Biochemist: The target is a cysteine hydrolase from unclassified Chloroflexota. Its site spans helices and loops, mixing aromatic side chains with polar and charged ones. We start from an 87-residue minibinder.

Target: MPTSRSGRPSTGPERRGRRRRSSPVQAPDLPPPVPVTLDPKTTALLVLDISDTTAKQQPTLESVPAVKRLIDKARAAGAKVVFALGRAAEQKIYPELEPKPDDPVVRSSADKFFNTDLDRHVQGMTHAIVVGTAANGAVLYTAFAANARGLTVVVAEDGISSRDPFATYLARYQVLGQPGFPNQQNVPLQPKAVTLSRSDLISFGSSGGSAPSSGGFAPQPPA

Starting binder: PDTYIILWKDKEKVFIETAEGVFVLSSEYVEDGIPVKVEFILEFGEDTLTFTNRYIDGDILNKASMVFDLDGKLLSSTWSTKPVSEE

In silico complex, binder last:
């Protein structure tokens, strides 16, 4: 089985000489996560596919404290929390997340809007925070589906996971390339796009893009 | 192989050399009785780089593709969720 890839024999279809760069192509670095402030009345936290079985995956287990932090923040601020699971009926939300009996739960493939009532549960929302697993599955496709519905999405990068850290890296990169509304520079709360943040950089309060630690000014009219 | 990409793996950047301008990383597993297949496809064109994610869980195909120029500018992006039977 001769290999034509050797290219060195003279050759006419030398891959290098005709079609290729002589230097490496470097993927852009991921932008750093940014602080955001979200209005709890119009933001839903979507917690995807963290179950008894997926929490056995070490990267998912390691993300649980960040996910739980966001759940606690959302509940304290009065923001809506929605859980999602896969299609297997026996799946249960991982108990350490402390789901409540009346929390909404949807079950679907990766895109949690696909053939579910999730549209109903996010009715009236302008923003969604998406966490869970897999980063390259439920997280990516649910974020895109939310963007397509006009929601501005925040992904907390310490609250997402997959079986393969490389897949998680690729998903963090790919989520910023939302069709129609890309945000490759990670501008905080770019409308109808995705912002990469972290659980400790997400706060609830009056909206306004990034949540500047130095600029703490929020001109709120009195009630 | 005459094209590389720097990727993060195990907390370090990794150069990946490609043959024929295509690199495929795939895995298969079963999640709660549902077969899952994942494919990441990197395609190096003359002036472009294409990332494609295919995530198949059971009979549902989720697919997302992004095309970049060699400076990293996004040229196009698509995504879909549909039954595998419709591909």

Structural biologist: All structures and binding outcomes here are computed predictions, not laboratory measurements. Each step mutates the working design, the best binder so far, and only improvements carry forward.

Biochemist: What does K73Y do? That binder loop lysine has no stable target contact.

Structural biologist: Predicted binding is essentially unchanged. The pose moves, but tyrosine finds no partner either, which probably explains the indifference.

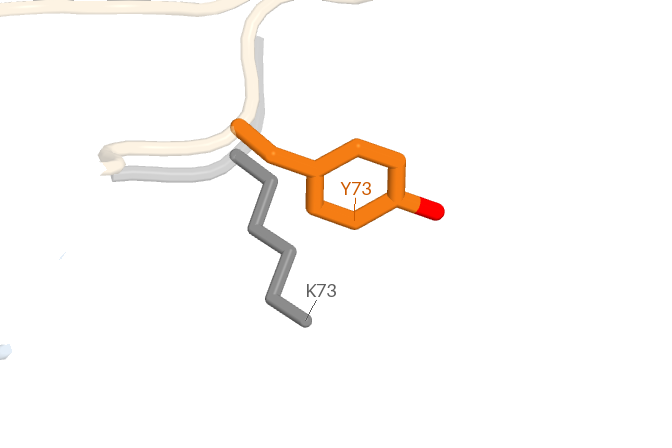
K73Y, with the old side chain gray and the new one orange; target residues, blue in close-ups, are too distant to appear here. Each close-up shows one of several predicted models, with close polar atoms joined by dashes; some don't hold up in repeat predictions, and the text doesn't count them.

Biochemist: And T3E+S77F? T3 has no lasting contact, while S77 hydrogen-bonds to the backbone of target G177 and rests against P179.

Structural biologist: This pair is expected to hurt badly. E3 stays unengaged, and F77 touches target F144, G177, Q178 and P179 without the hydrogen bond. Binder A64 also loses its backbone bond to target Q174. The ring may push the binder out of position, though neither mutation is tested alone.

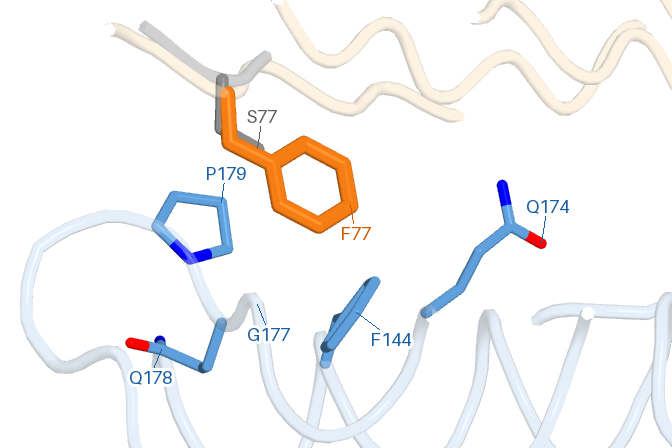
S77F beside target F144, G177, Q178 and P179.

Biochemist: What about D2E+E46Q? D2 forms a salt bridge with target R20, and E46 grazes target R19.

Structural biologist: Predicted binding stays about level. Neither replacement holds a contact, suggesting that these loop interactions contribute little.

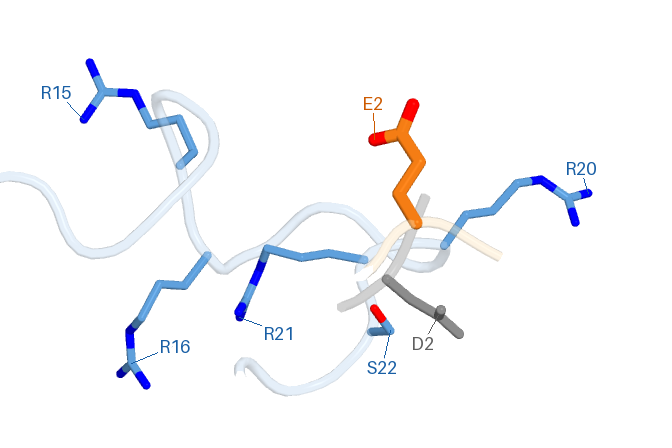
D2E near target R20, R21 and S22.

Biochemist: Next is I5F+N53R. I5 brushes target V25. N53 hydrogen-bonds to the target's N136 backbone and to Y141, which it also lies against.

Structural biologist: Predicted binding is sharply reduced. F5 has no stable partner, and R53 keeps the bond to target N136 but loses Y141. Binder E31's salt bridge to target R163 also goes. Arginine may be too long for this polar spot, although I5F could share the blame.

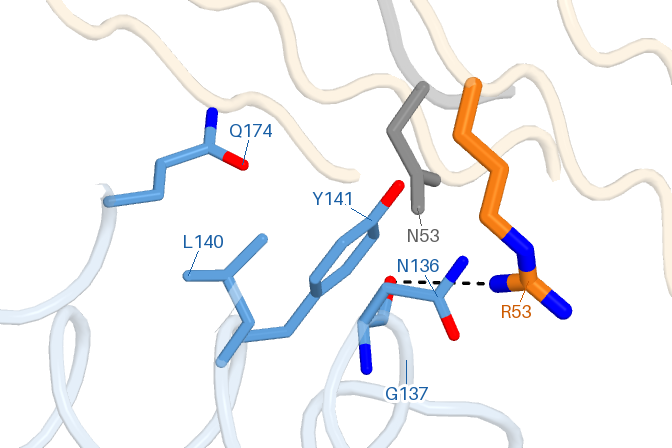
N53R among target N136, G137, L140 and Y141.

Biochemist: How does N62S+L70Y fare? N62 sits against target Y141, and L70, in a loop, just reaches target R21.

Structural biologist: It is expected to help, and both mutations enter the working design. S62 still meets target Y141, and Y70 contacts target V25. The pose adjusts, costing binder N53 and D57 a hydrogen bond each. A better fit for the small serine or the added tyrosine packing could be responsible.

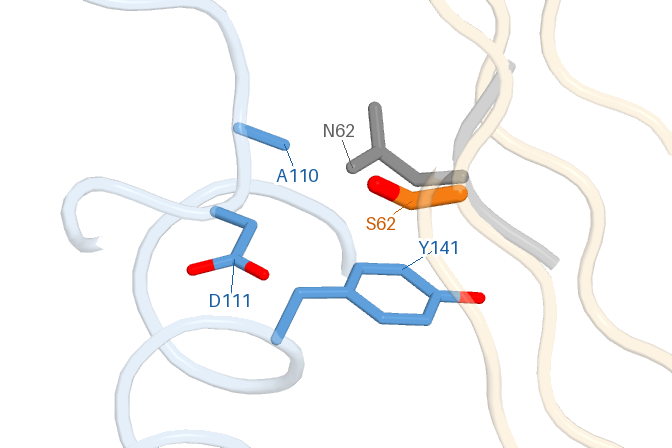
N62S with target A110, D111 and Y141.

Biochemist: And I60W? The isoleucine lies on a strand against target S109 and F114.

Structural biologist: Predicted binding is greatly reduced. Tryptophan touches the same residues, but the binder shifts: its F40 leaves target N136 and A167, and its E31 loses a hydrogen bond to target Q57. Accommodating the larger ring seems to cost contacts elsewhere.

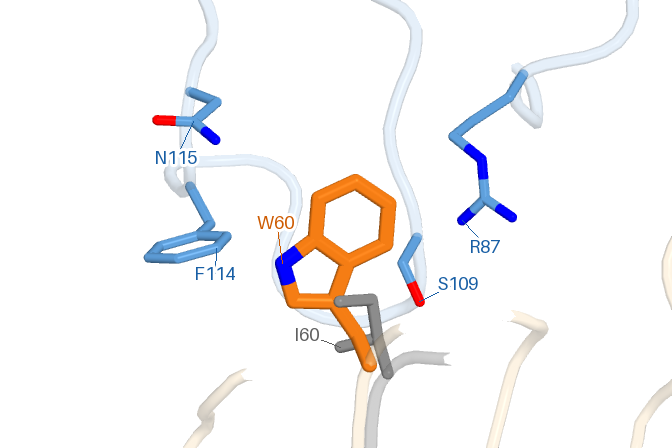
I60W beside target R87, S109 and F114.

Biochemist: What of S62N+W79F? S62 touches target Y141, while W79 nestles against target F144, A145 and P179.

Structural biologist: That is expected to hurt, so S62 and W79 stay. N62 adds a backbone hydrogen bond to target Y141, and F79 keeps tryptophan's partners and adds target A148. However, hydrogen bonds from binder E31 and T81 to target Q57 and D111 disappear. The broader tryptophan may suit this nonpolar patch better, but reverting position 62 could also matter.

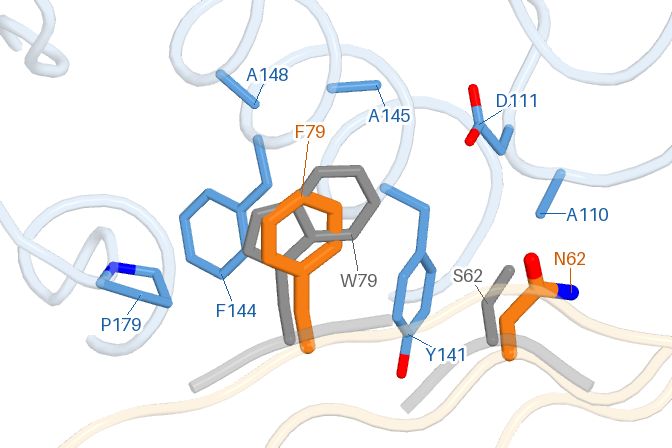
S62N+W79F near target Y141, F144, A145, A148 and P179.

Biochemist: Then L25F+I60F? L25 contacts target F166, and I60 has target S109 and F114.

Structural biologist: Predicted binding is reduced. F25 loses target F166, while F60 keeps its neighbors and reaches target R87, whose salt bridge to binder D59 breaks. Extra bulk at 60 may again be unwelcome, though the lost packing at 25 is another candidate.

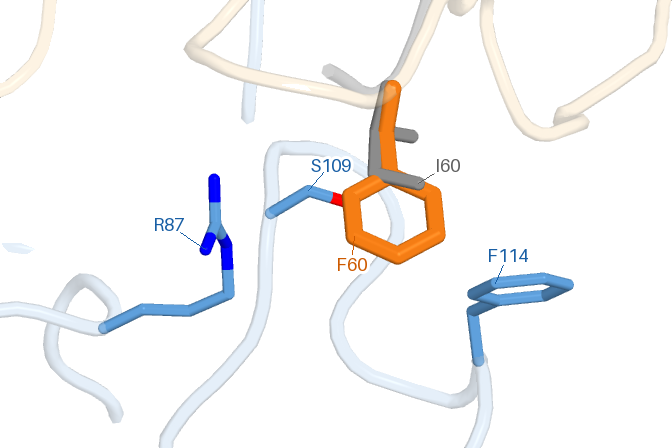
I60F with target R87, S109 and F114.

Biochemist: How about F51L+F68Y? F51 lies against target L170 and Q174, and F68 against target Y173.

Structural biologist: There is little change in predicted binding. L51 gives up target L170 but keeps Q174, adding a backbone hydrogen bond, while Y68 only skims the surface. New contacts, including a backbone bond between binder I6 and target A27, may compensate.

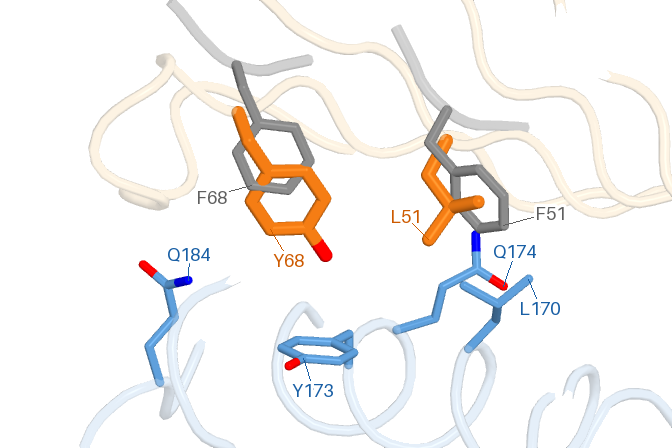
F51L+F68Y beside target L170, Y173, Q174 and Q184.

Biochemist: And W8F+I60R? W8 rests on target P165, F166 and Y169, and I60 still meets target S109 and F114.

Structural biologist: Together they are expected to hurt severely. F8 trades target P165 for A27. R60 retains its packing but brings a positive charge close to target R87. Repulsion plausibly compounds the size problem at 60, though the smaller ring at 8 may contribute.

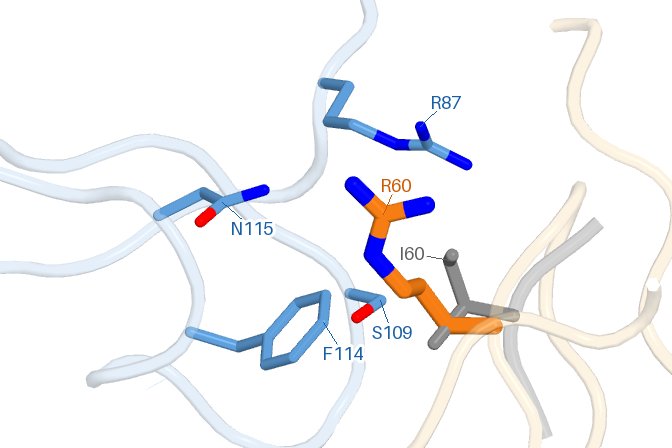
I60R near target R87, S109 and F114.

Biochemist: What happens with E12I+F44W? Neither strand residue consistently touches the target in the working design.

Structural biologist: Predicted binding is effectively unchanged. The pose shifts, but the replacements also lack partners, so their greasy surfaces presumably go unused.

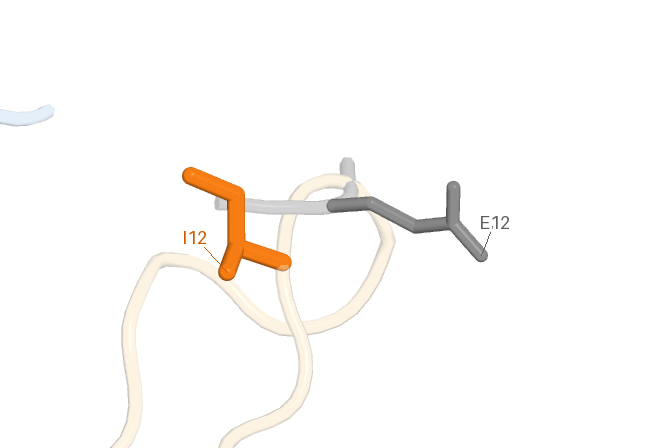
E12I, with the old binder overlaid on the new pose and no target residue near enough to draw.

Biochemist: And D2V+F44W? D2 currently forms a salt bridge with target R19, while F44 is unengaged.

Structural biologist: This is expected to make little difference. Neither V2 nor W44 holds the target, again suggesting that the salt bridge is dispensable.

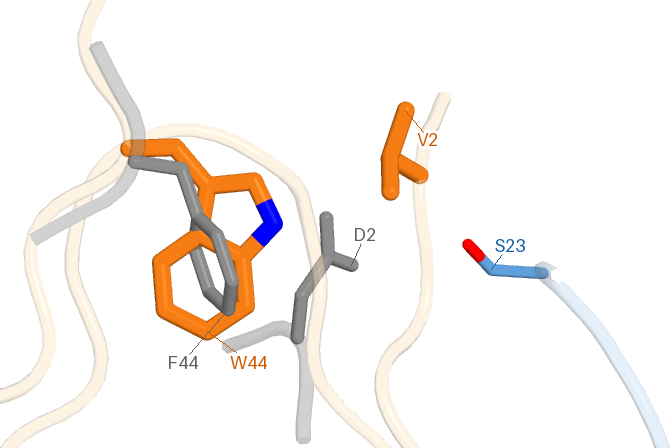
D2V+F44W with target S23, the old binder overlaid on the new pose.

Biochemist: What about K13Y? The lysine, on the second strand, has no regular target partner.

Structural biologist: Predicted binding is improved, and K13Y joins the working design. Y13 settles against target F166. In the adjusted pose, binder T3 gains backbone hydrogen bonds to target R20 and S22, and binder Y4 meets target V25. The tyrosine probably covers the target's aromatic ring better than a flexible, charged lysine can.

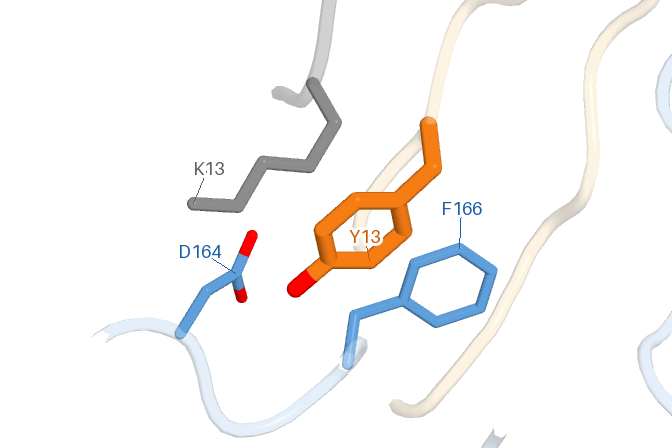
K13Y beside target D164 and F166.

Biochemist: And T78M? This strand threonine only grazes target P179.

Structural biologist: Predicted binding remains much the same. Methionine makes equally glancing contact, so its length apparently adds little.

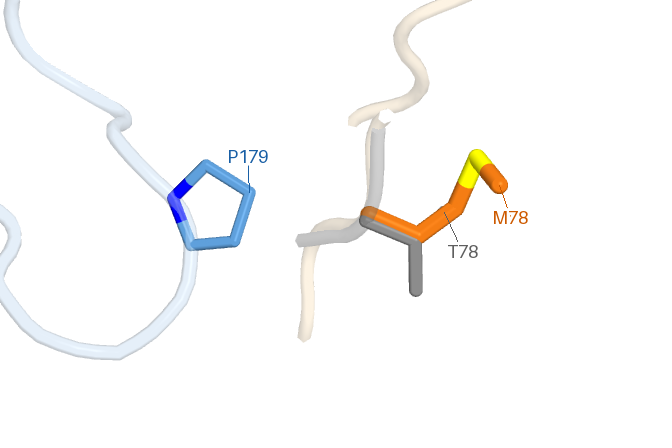
T78M near target P179.

Biochemist: How does I34T do? I34 leans on target R87.

Structural biologist: It is expected neither to help nor to hurt appreciably. Threonine loses the contact, which suggests that this packing is peripheral.

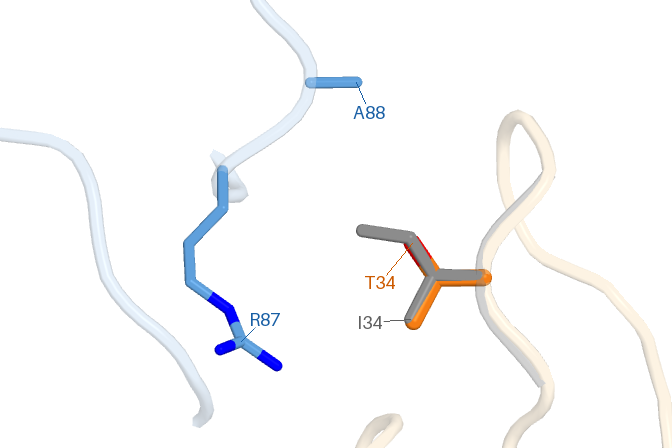
I34T with target R87 and A88.

Biochemist: What about D59N? That loop aspartate makes a salt bridge with target R87.

Structural biologist: Predicted binding is about unchanged. Asparagine hydrogen-bonds to the same arginine, so a neutral polar partner seems sufficient.

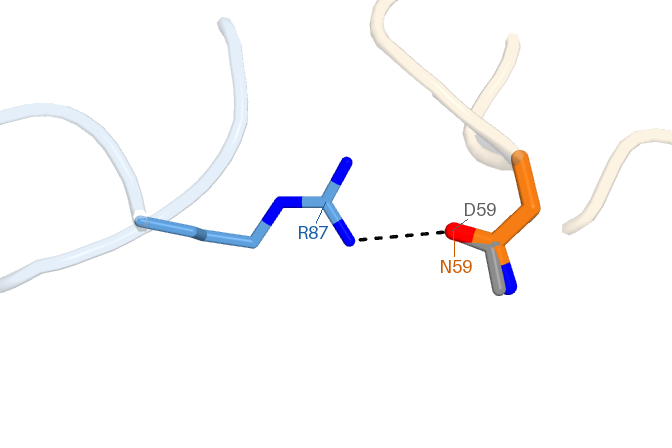
D59N beside target R87.

Biochemist: And F23L+F44I? In the present pose, F23 touches target P9, and F44 touches target R8 and P9.

Structural biologist: The pair leaves predicted binding roughly where it was. Both positions lose contact, implying that packing on this end of the target counts for little.

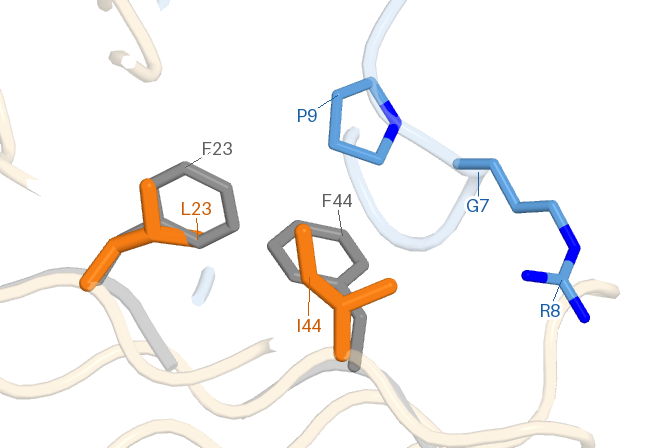
F23L+F44I near target G7, R8 and P9.

Biochemist: What does T3A do? T3's backbone hydrogen-bonds to target R20 and S22.

Structural biologist: Predicted binding hardly changes. A3 merely brushes target R21 and S22. Those bonds thus look expendable, which hints that K13Y's benefit owes more to its aromatic contact.

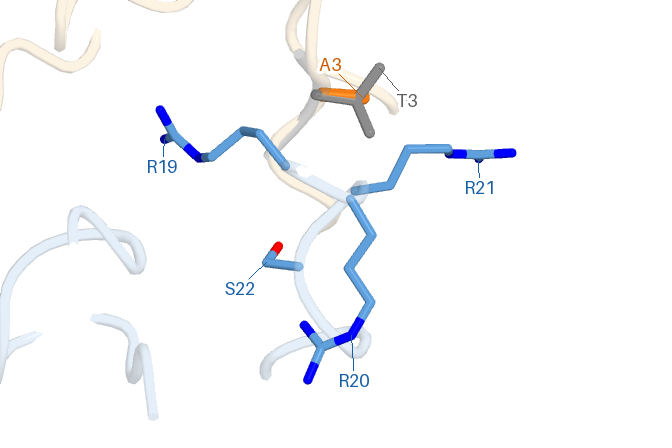
T3A alongside target R19, R20, R21 and S22.

Biochemist: Which design comes out best overall?

Structural biologist: The one carrying K13Y+N62S+L70Y. Its predicted binding is greatly improved over the start, and its interface is modelled with confidence.

Final binder: PDTYIILWKDKEYVFIETAEGVFVLSSEYVEDGIPVKVEFILEFGEDTLTFTNRYIDGDILSKASMVFDYDGKLLSSTWSTKPVSEE

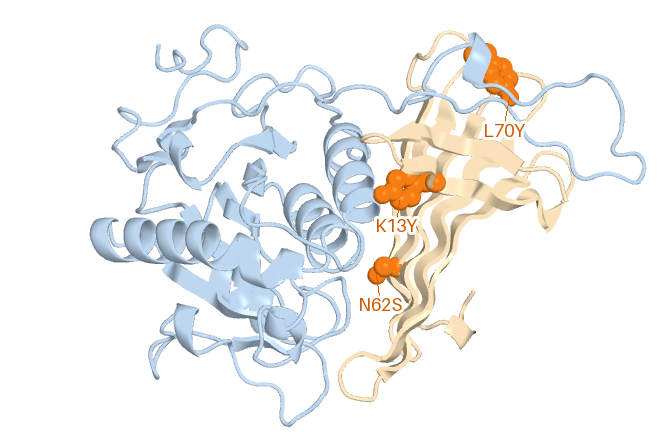
The final complex, with the target pale blue, the binder pale orange and the K13Y+N62S+L70Y side chains as orange spheres.

Biochemist: So what does this target want from a binder?

Structural biologist: The predictions favor hydrophobic cover for its aromatic residues. Binder Y13 joins W8, F15 and L25 around target F166, binder W79 lies against target F144, and binder I60 meets target F114. Between these patches they favor compact polar side chains: binder N53 and S62 at target Y141, and binder S77 at the backbone of target G177. Support is cleanest for tyrosine at 13 and isoleucine at 60, where mutations are made singly. S62 and Y70 are favored only as a pair, and Y70 has no firm contact in the final model.

Binder positions 2, 3, 23, 34, 44, 59, 73 and 78 appear tolerant of the substitutions tried. The predictions argue against extra bulk at 60 and, less certainly because the mutations come in pairs, against positive charge there, large replacements at 25, 53 or 77, and shrinking the tryptophans at 8 and 79.